Q: The target is a methyltransferase type 11 domain-containing protein, with this sequence: MTIRYGGRETEEKMPKVEPFELFYDRYERWFEANRYVYLSELSAIKYFIPDGRGVEIGVGSGRFASPLKIDVGVDPSQRMRELSSKKGIKVYEGVGENIPFEDGSFDYALMVTTICFLDDVQASFNEVNRILKPRGYFIIGFVDKESSLGKKYSLKKEKSDFYRIATFYSTQEVIDLLEKSGFIKYKTVQTIFGDLGDISTVQDFEDGHGKGSFVVIKALKLNSNR

The starting minibinder is: MSEFIDFLEEVLEELREEFPGEEKVERYLSQAEAVAAASEDGDISEEEAHGDVLAIFKRAAKNHPEFRRAFLYALEQLR

Backbone model:
């Protein structure tokens, strides 16, 4: 049985995982061409990565998991699992809405950019909560819908099936979803300031959100072992 | 593992020991560590990583008088 992208099919004329794979090809080529955006995002994420056993949900080719020494990943695309597996990552087939691990398996979970392709973000965040140990961390990196980059991506919907299937969220919307899924004590940093074409070095990251296009949230699982 | 990355790790440890618990310093170290990790992973060359780390330390020294001397010293060690 083929695992569906986000528990729902993209219905125009694409196979179940094909839009996700087309996104990844474009995403990978874009990061190759935009090294400083990649390094800036990686540095902000790395700042929040705690000790312990981690997993990346939506691991893709392992571009974030591999340098972060996260050796477990989940991705619905066989092609992406093959690419990340070559980097030594143990990869499992799955979607955010149905993560193939037992309760309390990991000290932390990472999700980078994947949120915009989930069919049910609340269900996915509940699944992340479930697989985390008590007092585990969820780290999520995403393009803020309210940023200049988020607005540009939203305006591209008519031009590509790729942008048509992506849903962008504001930082406050993500925090609200995290809260409803039993996460607390949020720490937030932001990076990617100004126009992308002007980014010519690794950027600093700052507390909060509202200035940078890329936001990383670190959230603590509320201890609710009963 | 490259000699540059091994030496960089020593320099980062020295900075961390000199400024224990200092979040501003830790953020620059996170940037340098991300560059090093990407280089070890083959995503950027060692030459690119070297230049990128020098730029990070130069920015730290420029922006923070309280850490400037330590970051300028680190810059000189890595040149």
């Amino acid at each position: 049985m083929t695992i569906r992208y986000g528990g729902r099919e993209t219905e125009e004329k694409m196979p179940k995982v094909e839009p996700f794979e087309l996104f990844y090809d474009r995403y990978e080529r874009w990061f190759e061409a935009n090294r400083y955006v990649y390094l800036s995002e990686l540095s902000a994420i790395k700042y929040f990565i705690p000790d312990g056993r981690g997993v990346e949900i939506g691991v893709g080719s392992g571009r974030f998991a591999s340098p972060l020494k996260i050796d477990v990943g989940v991705d619905p695309s066989q092609r992406m699992r093959e690419l990340s597996s070559k980097k030594g990552i143990k990869v499992y087939e799955g979607v955010g809405e149905n993560i193939p691990f037992e309760d309390g398996s990991f000290d932390y979970a990472l999700m980078v950019t994947t949120i915009c392709f989930l069919d049910d973000v609340q269900a996915s965040f509940n699944e992340v909560n479930r697989i985390l140990k008590p007092r585990g961390y969820f780290i999520i990196g995403f393009v803020d819908k309210e940023s200049s980059l988020g607005k540009k991506y939203s305006l591209k919907k008519e031009k590509s099936d790729f942008y048509r299937i992506a849903t962008f969220y504001s930082t406050q919307e993500v925090i609200d979803l995290l809260e409803k899924s039993g996460f607390i004590k949020y720490k937030t940093v932001q990076t990617i300031f100004g126009d992308l074409g002007d980014i010519s070095t690794v950027q600093d990251f700052e507390d909060g959100h509202g200035k940078g296009s890329f936001v990383v949230i670190k959230a603590l699982k509320l201890n609710s072992n009963r | 593992m490259s000699e540059f990355i091994d030496f960089l790790e020593e320099v980062l440890e020295e900075l961390r020991e000199e400024f224990p618990g200092e979040e501003k310093v830790e953020r620059y170290l996170s940037q340098a560590e991300a560059v090093a990790a990407a280089s070890e992973d083959g995503d950027i060359s060692e030459e690119e990583a070297h230049g990128d780390v020098l730029a990070i330390f130069k920015r730290a020294a420029k922006n923070h008088p309280e850490f400037r001397r330590a970051f300028l010293y680190a810059l000189e060690q890595l040149r």

A: All structures and outcomes here come from computational prediction, and none has been tested experimentally.

Q: What happens in the first step, with the binder replacements R27Q, D41E and I44Q?

A: The modelled interface is essentially unchanged, so the starting design stays. Binder Q27 still lies against target Y47 and F205 but loses arginine's salt bridge to D207. E41 keeps the hydrogen bond to target S66 and reaches P67, while Q44 adds a hydrogen bond to target R35. Gains and losses may cancel.

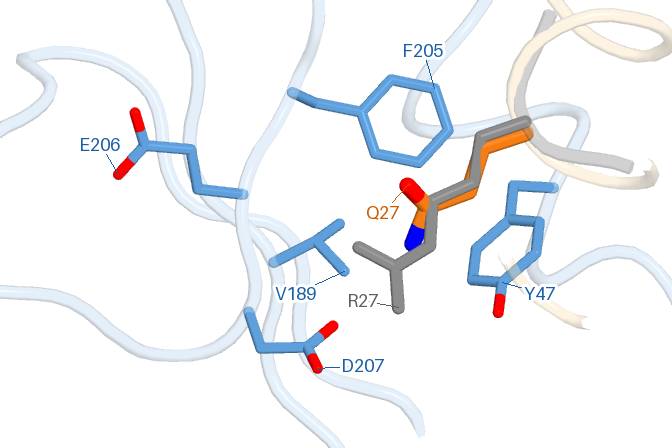
R27Q near target Y47, F205 and D207, with the old side chain gray, the new one orange and target residues blue. Only one of the repeated predictions is pictured each time, with dashes for its possible hydrogen bonds; the description keeps to bonds found in a majority of the models.

Q: What about Y28R with A38Y?

A: The modelled interface deteriorates sharply. Binder R28 forms a salt bridge with target D204, and the tyrosine at 38 reaches target R35, Y38 and L39, which alanine hardly touches. However, binder Q31 loses target V202 and D204, and binder D43 loses its hydrogen bond to target Y38. The new contacts may come at their neighbours' expense.

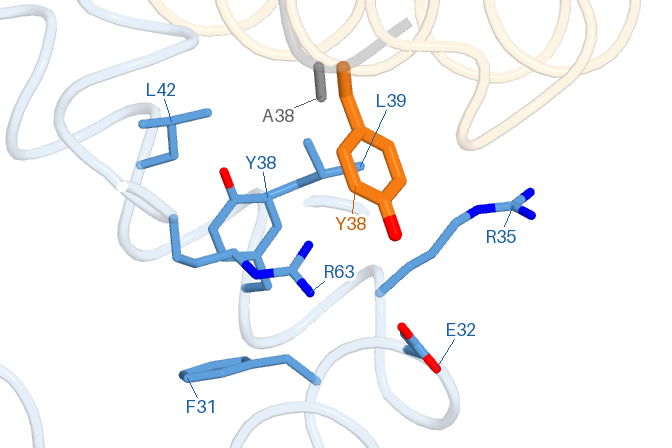
A38Y near target R35, Y38 and L39.

Q: And A37G, D41V and H64E?

A: The modelled interface improves, making this the best design so far. In the binder's second helix, V41 trades a hydrogen bond to target S66 for packing against S66 and P67, while G37 largely lets go of P67. E64 has no steady contact. Valine plausibly suits the nonpolar proline ring, though no replacement can be credited alone.

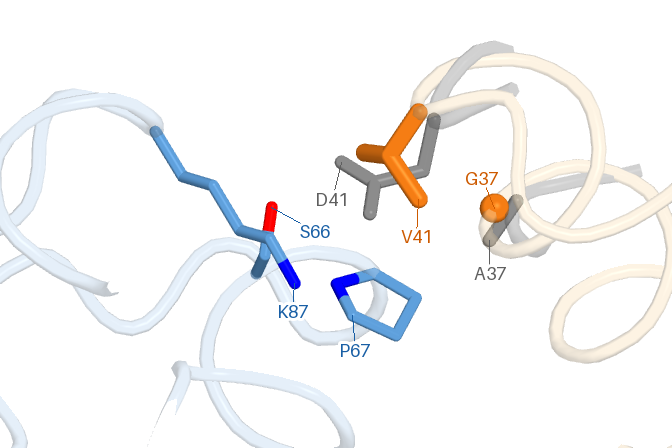
D41V and A37G near target S66 and P67.

Q: Building on that, what do R27M and S30A do?

A: They improve the modelled interface, and both carry forward into the best design so far. Binder M27 gives up the salt bridge to target D207 but stays against Y47 and F205. A30 keeps serine's contacts with target K46 and Y47 and adds F205, while binder Y28 gains a hydrogen bond to target D204. The aromatic patch seems to suit nonpolar partners.

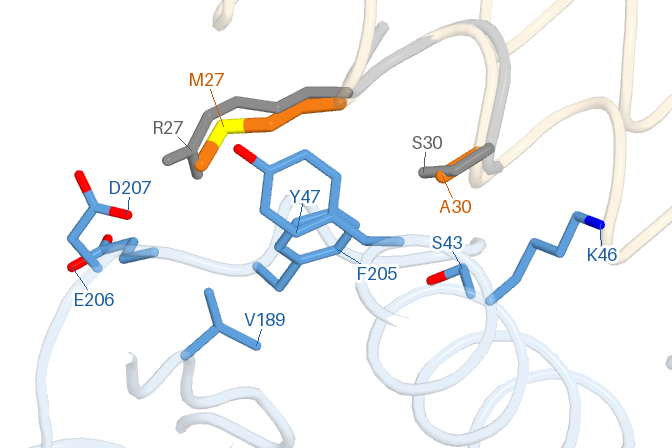
S30A and R27M near target K46, Y47 and F205.

Q: How does A38Y fare with K58R?

A: The modelled interface deteriorates. Neither residue at binder position 58 holds a target contact. The tyrosine again spreads over target R35, Y38 and L39, while binder D43 loses target Y38 and binder I44 loses target L39. Its ring probably crowds the binder's adjoining loop.

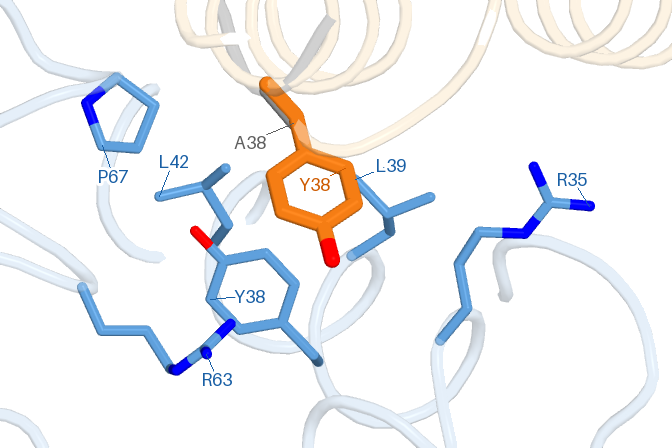
A38Y near target R35, Y38 and L39.

Q: Suppose Y28R and A38Y go into the best design so far?

A: Here the modelled interface deteriorates. Binder R28 touches target D204 without the hydrogen bond that Y28 makes. Binder Q31 shifts from target V202 toward Q203 and F205, and binder D43 again parts from target Y38. Either replacement could be responsible.

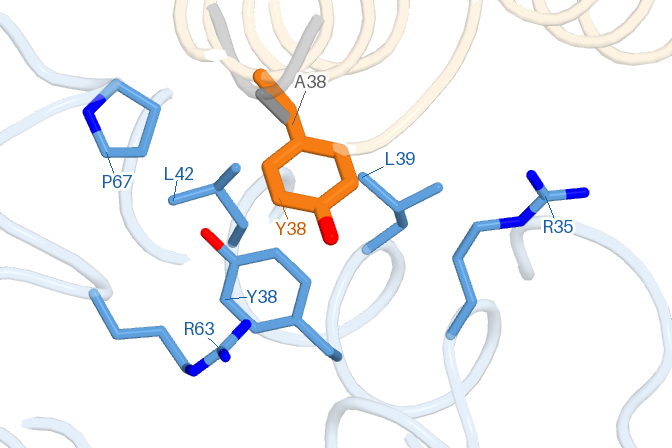
A38Y beside target Y38, L39 and R63.

Q: What comes of E14D, Y28R and I44M?

A: The result is a deterioration in the modelled interface. Binder position 14 has no steady contact either way. R28 again lacks the hydrogen bond to target D204, and M44 keeps target L39 but loses R35. Binder Q31 leaves target V202 even with alanine at 38, suggesting that this shift follows Y28R.

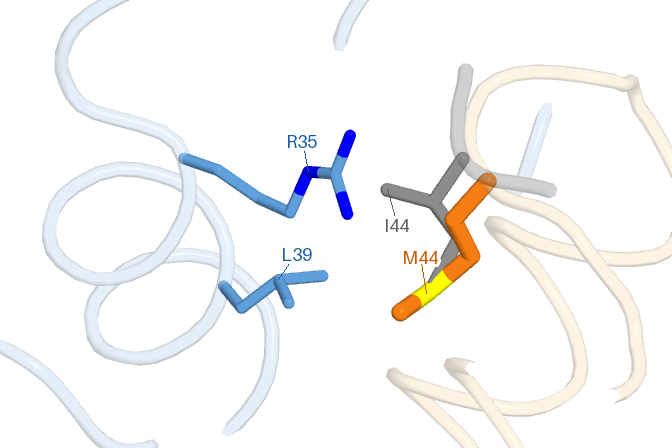
I44M near target R35 and L39.

Q: And a step pairing E33Q with A38Y?

A: This deteriorates the modelled interface too. Binder Q33 rests against target K46 as glutamate does, though without the complementary charge. The tyrosine makes its usual contacts, and binder D43 loses its hydrogen bond. Farther off, binder M27 leaves target Y47 and A30 leaves F205, hinting that the whole helix shifts.

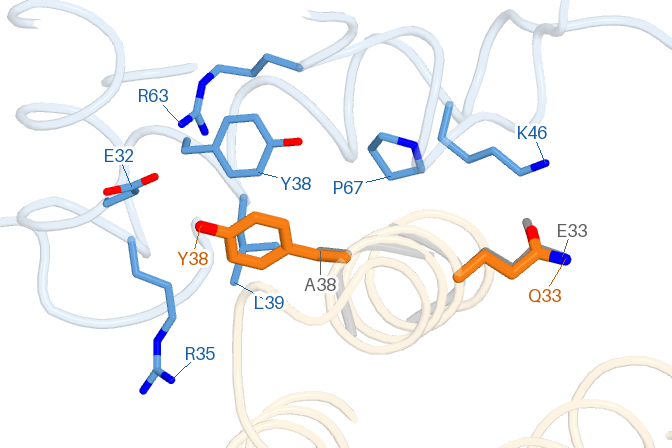
A38Y and E33Q near target R35, Y38, L39 and K46.

Q: What do I44S and D52F change?

A: The modelled interface deteriorates greatly. Binder S44 scarcely reaches target R35 and loses L39. In the third helix, F52 lies against target Y36 and L39, but cannot make aspartate's salt bridge to R35 or hydrogen bond to Y36. The added nonpolar contact apparently cannot make up for these losses.

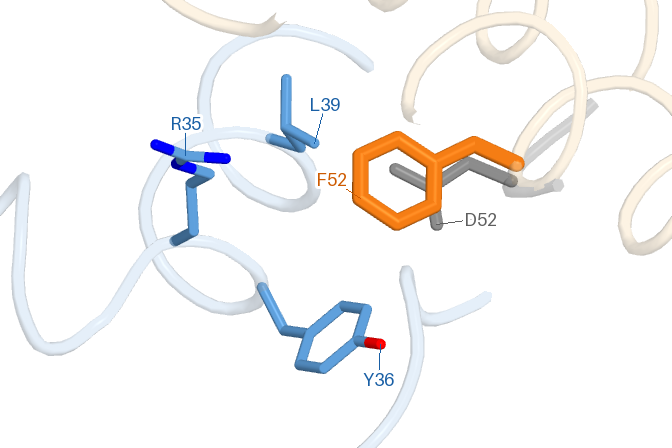
D52F near target R35, Y36 and L39.

Q: How about A34V with V41K?

A: A large deterioration of the modelled interface follows. Binder V34 adds target L39 to alanine's contacts with L42 and S43. K41 hydrogen-bonds to target S66 but abandons P67, and binder Y28 loses target D204. Branched valine may be too bulky where the helices meet, though the lost proline contact could matter too.

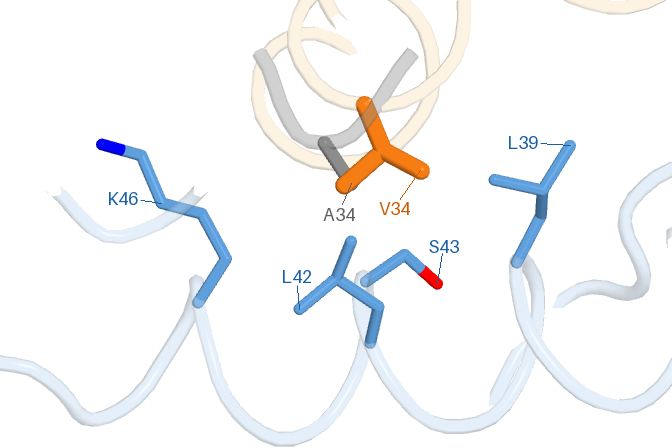
A34V near target L39, L42 and S43.

Q: What is the effect of H50R and V53A?

A: The modelled interface holds about level, and the best design so far stays. Both positions lie in the binder's third helix and have no steady target contact before or after, which fits the lack of change.

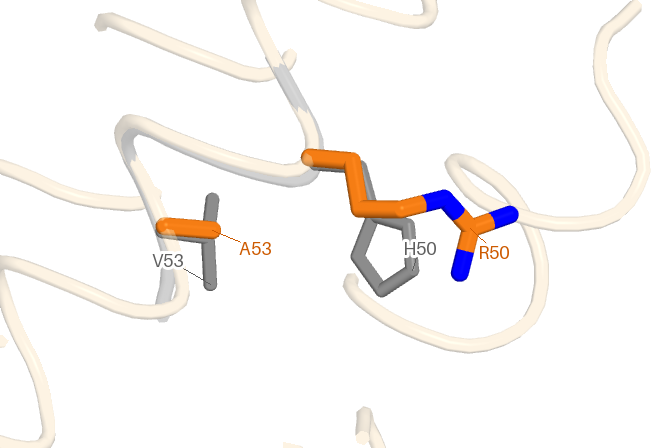
H50R and V53A, with no target residue close enough to be drawn.

Q: What if N63K joins E33Q and A38Y?

A: The modelled interface deteriorates, as it does with that pair alone. Binder K63 turns asparagine's hydrogen bond to target D204 into a salt bridge, and Q33 stays against target K46. With tyrosine at 38, binder D43 still loses target Y38. The new charge pair does not rescue the combination.

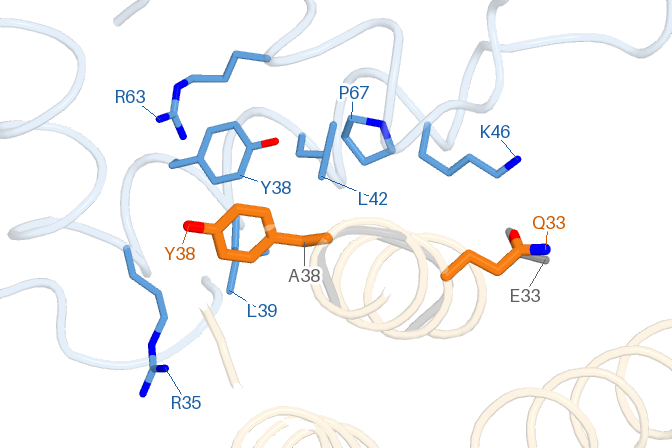
A38Y and E33Q near target Y38, L42 and K46.

Q: And N63K alongside Y28R and A38Y?

A: Again the modelled interface deteriorates. Binder R28 takes the salt bridge to target D204, while K63 has no steady contact, perhaps because they compete for one acid. The tyrosine meets target R35, Y38 and L39, but binder D43 loses target Y38 and Q31 loses V202.

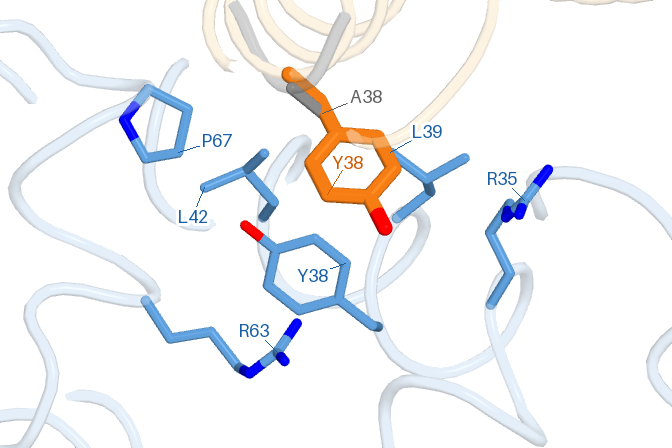
A38Y near target R35, Y38, L39 and L42.

Q: Where do A34I, V41A and R59V lead?

A: They bring a steep deterioration in the modelled interface. Binder I34 adds contact with target K46, but A41 only grazes S66 and P67. V59 loses arginine's salt bridge to target D204 and hydrogen bond to the V202 backbone. Binder M27 also leaves target Y47 and F205. With so much disturbed, the cause cannot be isolated.

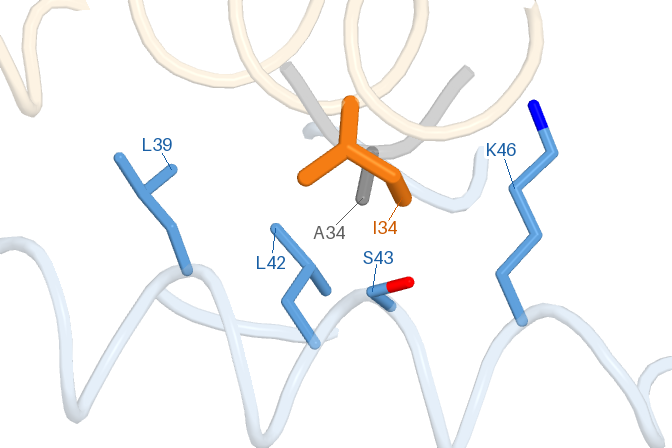
A34I near target L42, S43 and K46.

Q: What about E40D, D52E and R59N?

A: The modelled interface deteriorates. The shorter binder D40 loses the salt bridge to target K69. The longer E52 keeps target Y36 but loses the bridge to R35. N59 hydrogen-bonds to target D204, without arginine's charge or hold on V202. Side-chain length appears to matter even when charge is preserved.

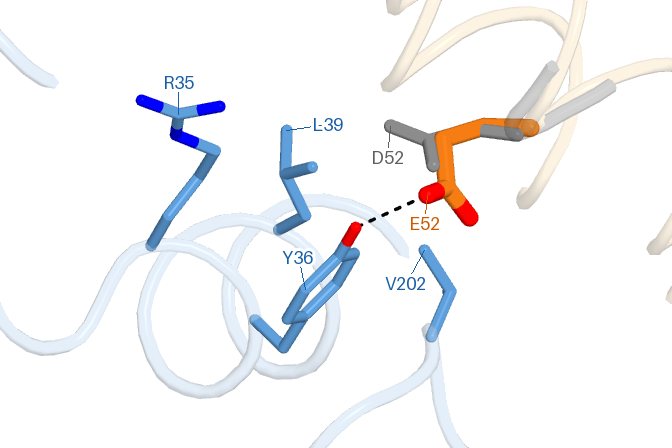
D52E near target R35 and Y36.

Q: How does a step with E23L, A34V and E48F turn out?

A: The modelled interface deteriorates severely. Binder L23 removes a negative charge near target D207 but makes little contact. F48 stays against target R35 and gains a backbone hydrogen bond, yet loses the salt bridge. V34 reaches target K46, while binder M27 loses Y47 and Y28 loses D204, again consistent with crowding at 34.

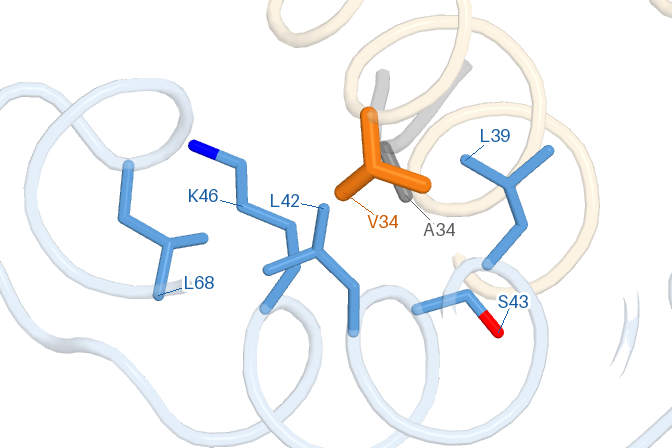
A34V near target L42, S43 and K46.

Q: Which design is best overall?

A: The one carrying R27M, S30A, A37G, D41V and H64E. Its modelled interface is much improved over the start and is predicted with confidence. Its sequence is: MSEFIDFLEEVLEELREEFPGEEKVEMYLAQAEAVAGASEVGDISEEEAHGDVLAIFKRAAKNEPEFRRAFLYALEQLR

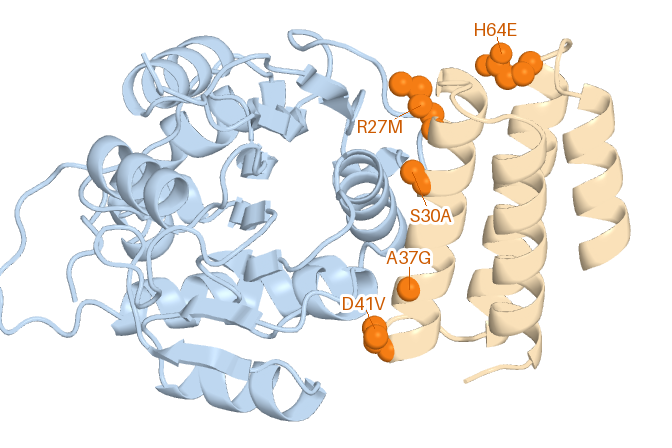
The final complex, with the target pale blue, the binder pale orange and the changed side chains as orange spheres.

Q: What does this target want from a binder?

A: The predictions favor a close-fitting helix with nonpolar side chains: binder M27 and A30 against target Y47 and F205, and V41 against P67. Alanine is favored at binder position 34, facing target L42 and S43, and at 38, facing target Y38. In the binder's loop, I44 covers target R35 and L39.

Around these, the predictions favor polar groups with the right reach. Binder E48 and D52 pair with target R35, D52 also bonds to Y36, and binder E40 pairs with target K69. Binder Y28, Q31, R59 and N63 converge on target D204.

They argue against bulk at binder positions 34 and 38, arginine at 28, and giving up the salt bridges at 48, 52 and 59. Every step combines replacements, so these preferences are inferred from patterns rather than established for single residues.